A binder for this site has to reconcile two kinds of chemistry. On this mostly helical surface of a phage tail assembly protein from Corynebacterium lizhenjunii, greasy side chains that gain from burial lie among glutamates and glutamines that need polar partners once water is stripped away. All structures and changes in binding described here are computed, not measured.

Target sequence: MATKTKPNTAPVFTYTIEGKDVELPAIKSLPFGVMRKIRKLEEVDQVFTMLEMVVDEDTMAVLDELPAVAVLEMVQAWQEEGNAGESVQS

Starting antibody Fv: VH: EVQLQESGPGLVKPSQSLSLTCTVTGYSISSALSWNWLRQLPGNKLEWMGYIKFYDITSYNPSLKRRISITRDTSKNQFFLQLNSVTTEDTATYYCARLGLTTSGKGNYWGQGTSVTVSS VL: DIQMTQTTSSLSASLGDRVTISCRASQDVSIFLNWYQQKPDGTVKLLIYYTSNLASGVPSRFSGSGSGTDYSLTISNLDQDDIATYFCQQALLSPKTFGGGTKLEIK

Folding the sequences together gives this model.
């Protein structure tokens, strides 16, 4: 009798932008290689580089047609949601 | 609600180091957002000093780069400013801030500021 | 560094007035221009991000406009709570840089 192994589920960030659902990896789960690439870039370039590394071609085509501020708001939320599951001690 | 509070000595002698703490409540500083230090010099002159982000990525104002260090302690939810070799030109009100790309939700918060005088 | 210039360092106006505060950048900042309010007690908050977007909780009587190197903040129907110093800030390039501020007083 074969035992079922648990599926490996990485944390995801889900966001609805202009009526479309976008799914990104949780920003804190990005591999170290991403951090090494971005660490000396200007802050806006860091965020766009991370996005380009995780978004597939079809999703990027959708984002490219949206107002820039809407995409920046998604990226802001992505940066904010990276703390999901952490508690803050007071 | 996210709150930031600066603390540290209000008086520092020239040639010494200025050390300040920002204590953050209501949000984790482990986030991908930038955790910034700024100061207001006499004459309303606001100056961005630098930030720290996740993975201890830092960026510093080139005018301060040889003297400034920003660090953090995520277990205490605090980040720190060290400014070495201060002169009277470093007399200012110092602010810590969480600065976002946009302000959707609650992305931009400043501390109340703490006054630091550099004087013998 | 991108220099930000606010040529008006102070202005006086009456309650209910409409005022406009100007800001000029030393180079094109491509709409990456923010406005901050600093109250007399020293507290600072973001008003406008990326030229014309209101920050959360900011009244609609605040508005921003501009492009290229020339930007403005307009405050309509001035209220006592608007006594503050207003700073522009460019967010295109490091280091982030601020204008010299415009102090608003209600007469």
């Amino acid at each position: 009798m074969a035992t079922k192994t648990k599926p490996n589920t990485a944390p995801v960030f889900t966001y609805t932008i202009e009526g479309k659902d976008v799914e990104l990896p949780a920003i804190k789960s990005l591999p170290f290689g991403v951090m090494r690439k971005i660490r000396k870039l200007e802050e806006v370039d860091q965020v766009f580089t991370m996005l380009e590394m995780v978004v597939d071609e079809d999703t990027m085509a959708v984002l490219d047609e949206l107002p820039a501020v809407a995409v920046l708001e998604m990226v802001q939320a992505w940066q904010e949601e990276g703390n999901a599951g952490e508690s803050v001690q007071s | 609600e996210v709150q930031l509070q600066e603390s540290g000595p209000g008086l520092v002698k020239p040639s010494q180091s200025l050390s300040l703490t920002c204590t953050v409540t209501g949000y984790s500083i482990s986030s991908a957002l930038s955790w910034n230090w700024l100061r207001q010099l006499p004459g309303n002159k606001l100056e961005w000093m630098g930030y720290i982000k996740f993975y201890d990525i830092t960026s510093y104002n080139p005018s301060l780069k040889r003297r400034i260090s920003i660090t953090r302690d995520t277990s205490k939810n605090q980040f720190f400013l060290q400014l070495n070799s201060v002169t009277t030109e470093d007399t200012a009100t110092y602010y810590c801030a969480r600065l976002g790309l946009t302000t959707s939700g609650k992305g931009n918060y400043w501390g109340q500021g703490t006054s630091v005088t550099v004087s013998s | 560094d991108i220099q930000m210039t606010q040529t008006t360092s102070s202005l006086s106006a009456s309650l209910g007035d409409r005022v406009t505060i100007s800001c000029r950048a030393s180079q094109d900042v491509s709409i990456f221009l923010n406005w901050y309010q600093q109250k007399p007690d020293g507290t600072v908050k973001l008003l406008i991000y990326y030229t014309s977007n209101l920050a959360s909780g900011v009244p609609s009587r605040f508005s921003g406009s501009g492009s290229g190197t020339d930007y403005s903040l307009t405050i309509s129907n001035l209220d006592q709570d608007d006594i503050a110093t207003y700073f522009c800030q460019q967010a295109l390039l490091s280091p982030k840089t601020f204008g010299g501020g415009t102090k608003l007083e209600i007469k």

Numbering is sequential along each chain, not by an antibody scheme. Binder residues carry the label VH or VL, and unlabelled residues belong to the target. At the start, VH Ser34, VH Tyr51, VH Lys53 and VL Lys96 gather around Glu43. CDR-H2 covers a hydrophobic patch around Met35, CDR-H1 lies along Gln79 to Glu86, and CDR-H3 meets Leu72 and Gln76.

The first variant changes VH Ile57 to Thr and VL Ser94 to Arg, and is predicted to be strongly destabilizing for binding. Originally, VH Ile57 rests against Ile38 and Arg39, while the backbone of VL Ser94 in CDR-L3 hydrogen bonds to Glu42. Threonine offers less hydrophobic surface and arginine needs more room, but the variant has no reliable modelled placement to test either explanation. The starting design remains the current lead.

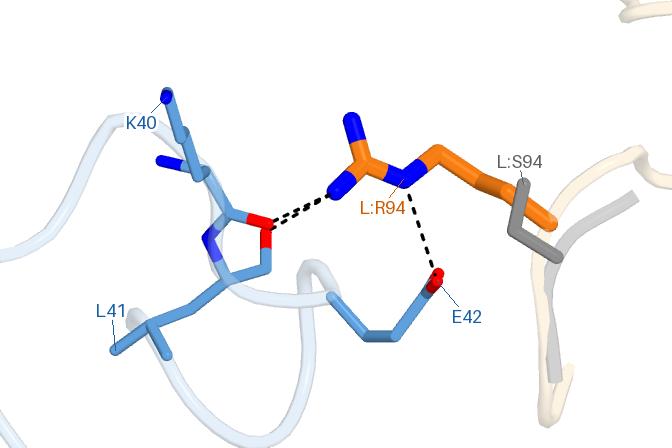
VL Ser94 to Arg near Lys40, Leu41 and Glu42, with the old side chain gray, the new one orange and target residues blue. Here and below, any dashes link polar atoms that lie close in one sampled model; the text counts only contacts that most of the models share.

For VH Ala32 to Ser with VH Phe54 to Leu, the prediction is impaired binding. VH Ser32 keeps alanine's contacts with Ile27 and Gln79. VH Phe54, however, spans Ile27, Met35 and Met50, whereas leucine only grazes Ile27. Uncovering this hydrophobic patch is the likelier cost.

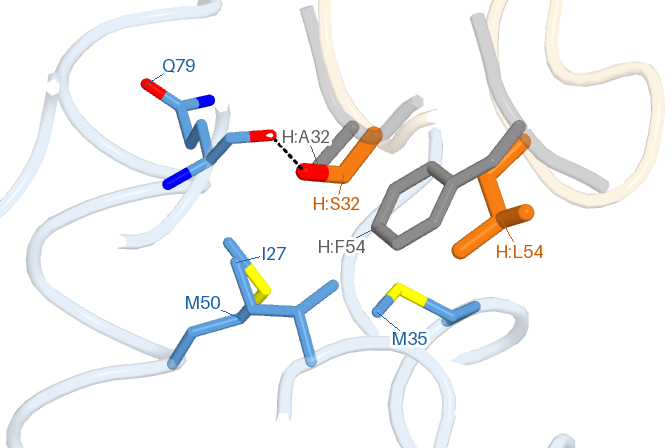
VH Ala32 to Ser and VH Phe54 to Leu, with Ile27, Met35, Met50 and Gln79.

Following VH Leu33 to His and VL Ser94 to Tyr, the antibody is expected to bind far more weakly. VH Leu33 in CDR-H1 lies against Gln79 and Glu80, where a rigid, polar ring may fit poorly, and tyrosine adds bulk near Glu42. No dependable complex emerges, so the cause stays open.

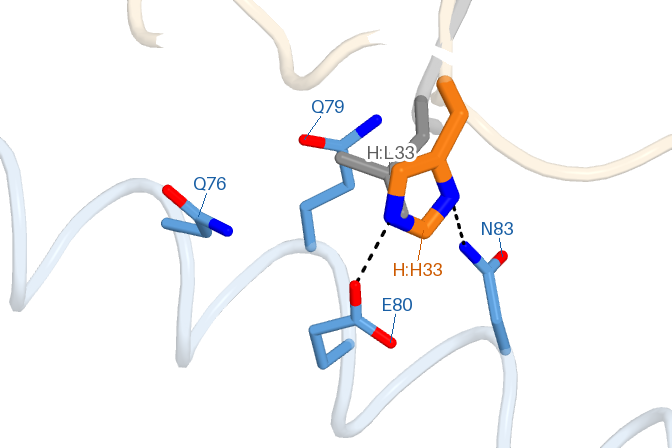
VH Leu33 to His, with Gln76, Gln79, Glu80 and Asn83.

Grafting VH Ser28 to Asp and VH Gly100 to Ala onto the current lead leaves its predicted grip about the same. VH Asp28 keeps the backbone hydrogen bond to Asn83 and leans on that residue, but loses serine's bond to Glu86. VH Ala100, like glycine, merely brushes Gln76. Neither mutation is kept.

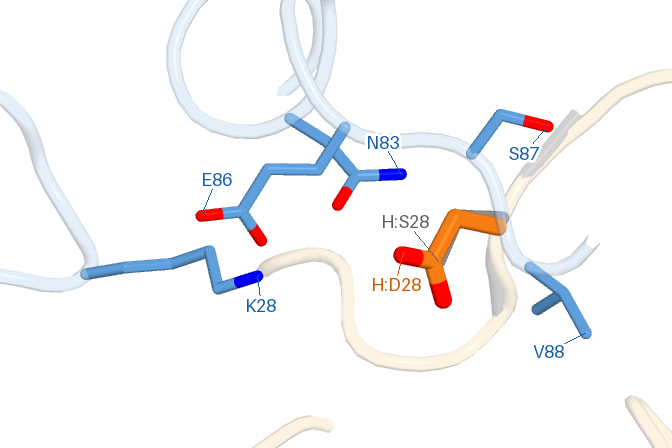
VH Ser28 to Asp, with Lys28, Asn83 and Glu86.

Changing VH Gly26 to Ala and VH Ser28 to Gln renders modelled binding neither clearly stronger nor weaker. VH Ala26 gives up a faint contact with Val88. VH Gln28 rests on Glu86 instead of hydrogen bonding to it, and again the bond to Asn83 survives. Because that bond uses the backbone, it may explain why different side chains are tolerated here. The current lead stands.

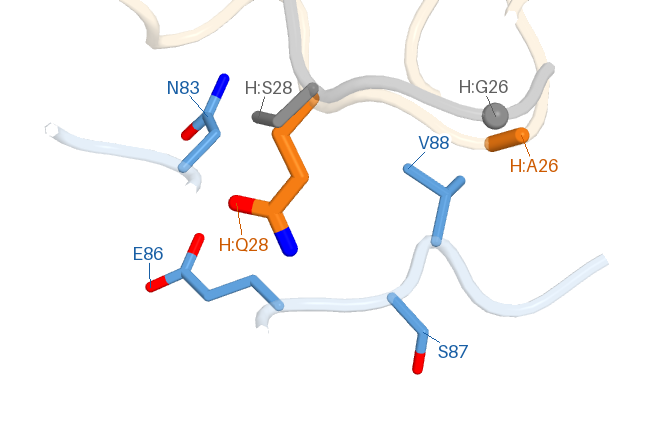
VH Ser28 to Gln and VH Gly26 to Ala, with Asn83, Glu86 and Val88.

Swapped into CDR-H3, VH Leu101 to Pro and VH Thr103 to Ser boost predicted binding. VH Leu101 touches Val47 and makes a backbone hydrogen bond to Gln76; proline instead nestles against Val75 and Gln76. VH Thr103 has no steady partner, but serine bonds to Glu43 through both backbone and side chain. Elsewhere, VL Tyr50 gains Val69, and VH Ala32 loses its bond to Gln79. Proline restricts backbone rotation and may preorganize the loop while the small serine finds a polar partner. Both mutations enter the current lead.

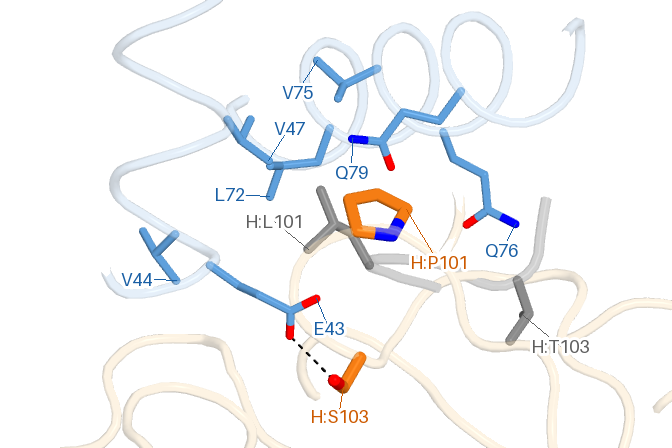
VH Leu101 to Pro and VH Thr103 to Ser, with Glu43, Val47, Val75 and Gln76.

With VH Ala32 to Gly and VH Pro101 to Val, the computed verdict is strongly destabilizing. VH Gly32 trades packing against Ile27 and Gln79 for a backbone bond to Gln79. VH Val101 keeps proline's contacts and adds a backbone bond to Gln76, yet VH Phe54 loses Met35 and VL Leu93 loses Glu42. Both mutations free the backbone, and that flexibility, together with the lost packing, may outweigh the new bonds.

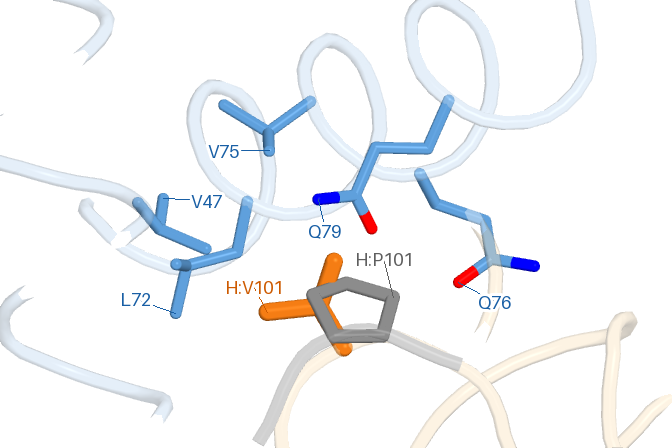
VH Pro101 to Val, with Val47, Leu72, Val75 and Gln76.

Modelling VH Tyr27 to Pro with VH Thr102 to Arg gives impaired binding. VH Tyr27 hydrogen bonds to the backbone of Glu80, whereas proline makes no lasting contact. Threonine's contact with Val44 disappears as VH Arg102 stretches along Glu73, Gln76 and Ala77 to form a salt bridge with Glu80. The antibody shifts on the target, so that attractive bridge probably comes at a price elsewhere.

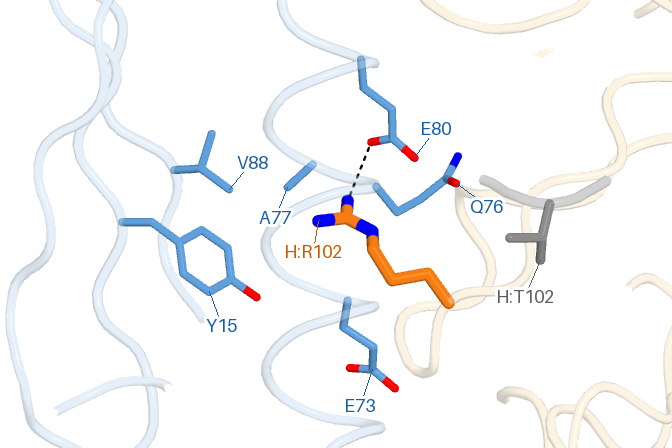
VH Thr102 to Arg, with Glu73, Gln76, Ala77 and Glu80, the old binder overlaid on the new pose.

After VH Tyr27 to Phe and VL Leu92 to Phe, the antibody is predicted to bind more weakly. VH Phe27 lies against Asn83 but has no side-chain donor for the Glu80 backbone. In CDR-L3, VL Phe92 loses leucine's light touch on Val44. Losing hold of Glu80 may matter, though either mutation could be responsible.

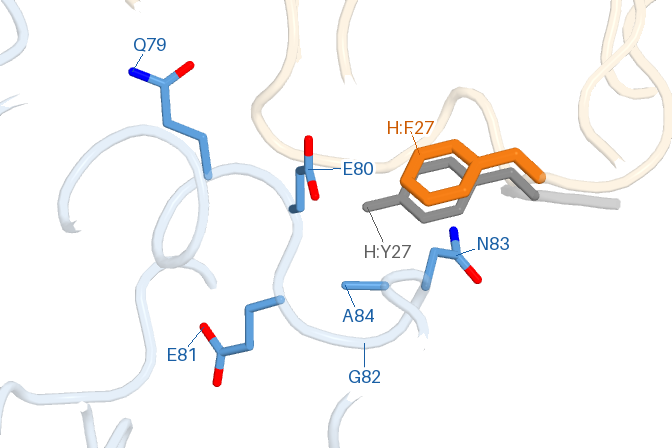
VH Tyr27 to Phe, with Gln79, Glu80 and Asn83.

Introducing VH Ser103 to Thr and VL Ala91 to Val loosens the modelled grip. Restoring threonine replaces serine's bonds to Glu43 with a backbone bond to Gln76, while VL Val91 in CDR-L3 skims Val44 just as alanine does. Gains elsewhere, including VH Pro101 against Glu43 and Val44, do not compensate. Both new side chains branch next to the backbone, which may hinder their loops from settling.

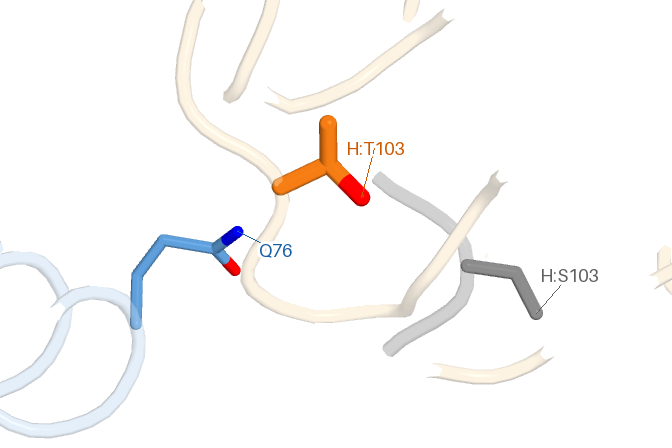
VH Ser103 to Thr, with Gln76, the old binder overlaid on the new pose.

Together, VH Asn108 to Asp and VL Ala91 to Ser make predicted binding stronger. Neither side chain at VH position 108, in CDR-H3, steadily touches the target, and VL Ser91 still only skims Val44. Elsewhere, VH Ala32 bonds to the Gln79 backbone, and Glu80 exchanges its salt bridge with VH Arg98 for a hydrogen bond with VH Ser103. Direct contacts do not explain the gain, which may reflect loop rearrangement. Both mutations are carried forward.

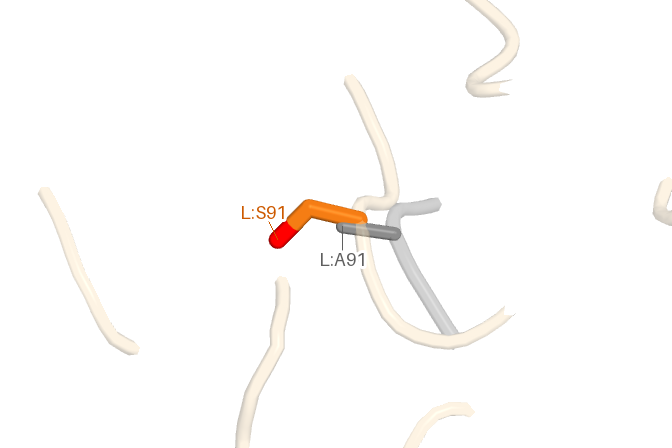
VL Ala91 to Ser, with no target residue close enough to draw.

Placed in the current lead, VH Ala32 to Ser and VH Phe54 to Trp impair computed binding. Tryptophan preserves the contacts with Ile27 and Met35, but VH Ser32 draws back from Ile27 and Gln79 and loses the backbone bond. Glu80 also returns from VH Ser103 to VH Arg98. Both variants containing VH Ser32 fare worse, suggesting that a plain methyl suits this spot, although both also alter VH Phe54.

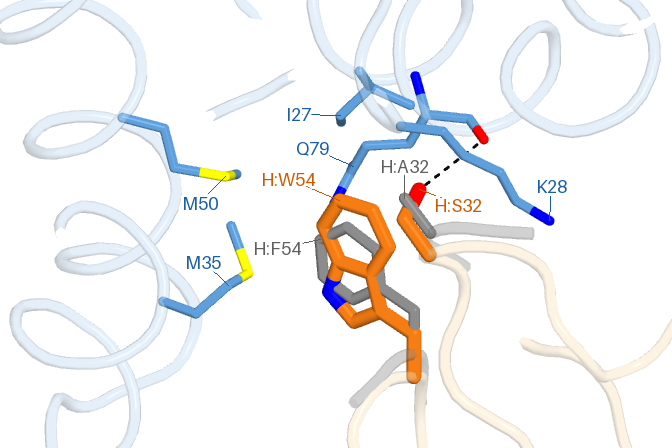
VH Phe54 to Trp and VH Ala32 to Ser, with Ile27, Met35 and Gln79.

The variant combining VH Gly100 to Glu and VH Ser103 to Tyr is predicted to destabilize binding severely. Where glycine has no steady contact, VH Glu100 presses on Gln76 and brings a negative charge close to Glu80. VH Tyr103 forfeits serine's bond to Glu80 and finds no replacement. Repulsion plus a lost polar partner is a plausible reading, consistent with the earlier tolerance of uncharged VH Ala100.

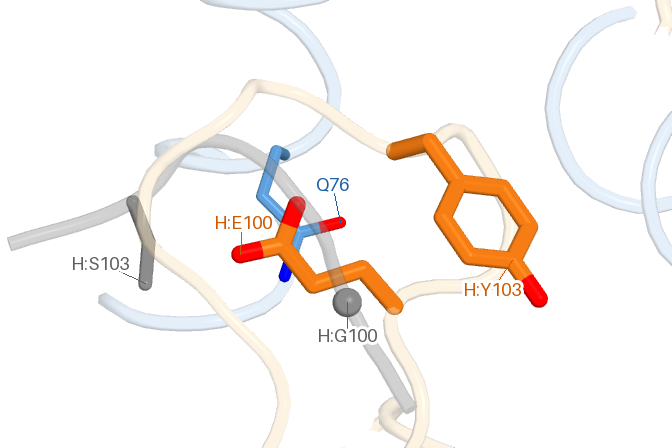
VH Ser103 to Tyr and VH Gly100 to Glu, with Gln76, the old binder overlaid on the new pose.

For VL Tyr49 to Trp and VL Lys96 to Tyr, the model gives greatly impaired binding. The framework residue VL Tyr49 hydrogen bonds to Glu73, while tryptophan lies on Val69 and Leu72 instead. In CDR-L3, VL Tyr96 replaces lysine's salt bridge to Glu43 with hydrogen bonds to Glu42 and the Glu43 backbone. Each mutation deprives a carboxylate of a partner, a cost that the new contacts apparently cannot repay.

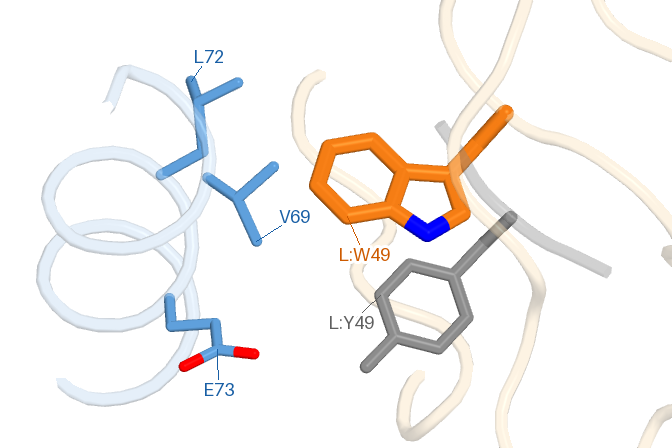
VL Tyr49 to Trp, with Val69, Leu72 and Glu73.

Following VH Tyr51 to Glu and VH Thr102 to Gln, expected binding is far weaker. In the current lead, VH Tyr51 of CDR-H2 sits against Glu43, and VH Thr102 scarcely reaches Gln76. The variant cannot be placed with confidence, so repulsion between the new glutamate and Glu43 is only a reasonable suspicion.

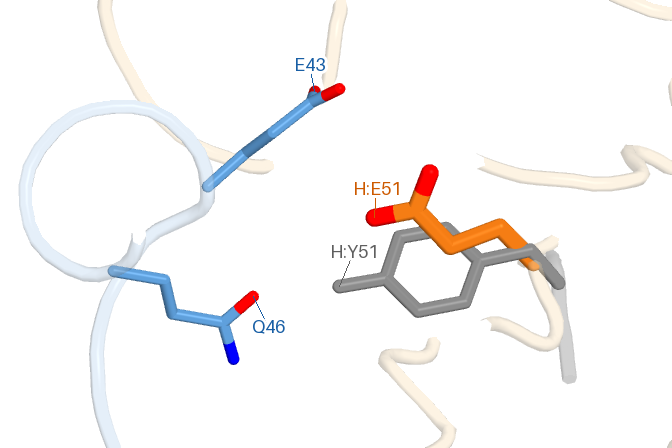
VH Tyr51 to Glu, with Glu43 and Gln46.

Grafting VH Tyr27 to Trp and VH Ser30 to Asp into CDR-H1 improves the predicted grip. By now VH Tyr27 only brushes Glu80 and Val88, and the broader tryptophan ring settles against Glu80. VH Asp30 turns serine's glancing contact with Lys28 into a salt bridge and a backbone hydrogen bond. VH Phe54 moves from Ile27 to Lys28, and VH Ala32 loses its bond to Gln79. Charge pairing and fuller packing could each contribute, and both mutations join the current lead.

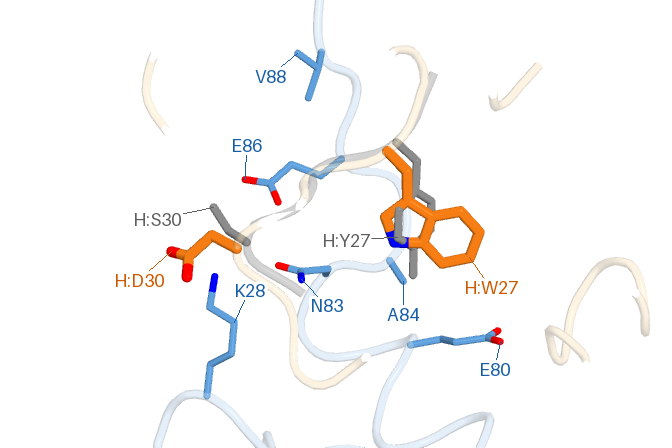
VH Tyr27 to Trp and VH Ser30 to Asp, with Lys28, Glu80 and Val88.

Mutating VH Tyr55 to Glu and VH Ile57 to Lys renders the antibody a far weaker binder in the prediction. The original CDR-H2 residues cover Met35, Ile38 and Arg39. Charged replacements would probably be costly to bury on this largely hydrophobic patch, though no trustworthy bound structure is available to show it.

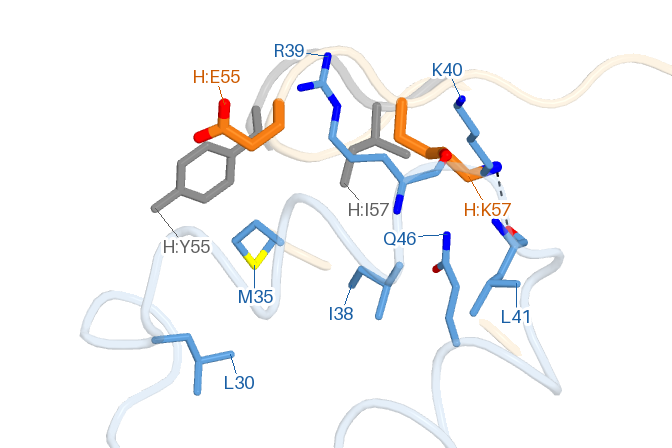
VH Ile57 to Lys and VH Tyr55 to Glu, with Met35, Ile38 and Arg39.

The best design overall carries VH Tyr27 to Trp, VH Ser30 to Asp, VH Leu101 to Pro, VH Thr103 to Ser, VH Asn108 to Asp and VL Ala91 to Ser. It is predicted to bind far better than the start, with moderate confidence in its modelled interface.

Final sequence: VH: EVQLQESGPGLVKPSQSLSLTCTVTGWSIDSALSWNWLRQLPGNKLEWMGYIKFYDITSYNPSLKRRISITRDTSKNQFFLQLNSVTTEDTATYYCARLGPTSSGKGDYWGQGTSVTVSS VL: DIQMTQTTSSLSASLGDRVTISCRASQDVSIFLNWYQQKPDGTVKLLIYYTSNLASGVPSRFSGSGSGTDYSLTISNLDQDDIATYFCQQSLLSPKTFGGGTKLEIK

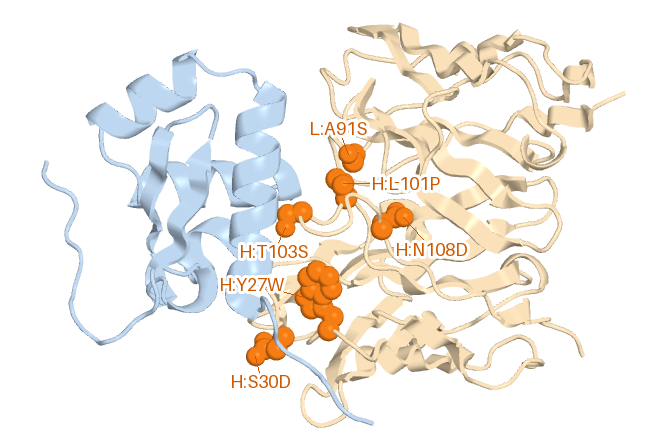
The final complex, with the target pale blue, the binder pale orange and side chains that differ from the start as orange spheres.

Because the mutations come in pairs, preferences at single positions are inferences. The predictions favor positive or hydrogen-bonding partners for the target's glutamates: VH Lys53, VL Lys96 and VH Ser34 at Glu43, with VH Tyr51 alongside, and VL Tyr49 and VH Lys106 at Glu73. They favor aromatic or aliphatic cover from VH Phe54, VH Tyr55 and VH Ile57 around Met35 and Ile38, and from VH Ala32 and VH Leu33 around Ile27 and Gln79. They also favor a rigid VH Pro101 by Gln76, a small polar VH Ser103 and a broad VH Trp27 at Glu80, and an acidic VH Asp30 facing Lys28. VH Asp108 and VL Ser91 seem to help indirectly as a pair, while VH position 28 is permissive.

The predictions disfavor acids beside Glu43 or Glu80, charges or smaller side chains over the hydrophobic patch, and possibly bulk at VL position 94 or VH position 103. A new hydrogen bond or salt bridge is most promising when the existing packing and polar partnerships largely survive it.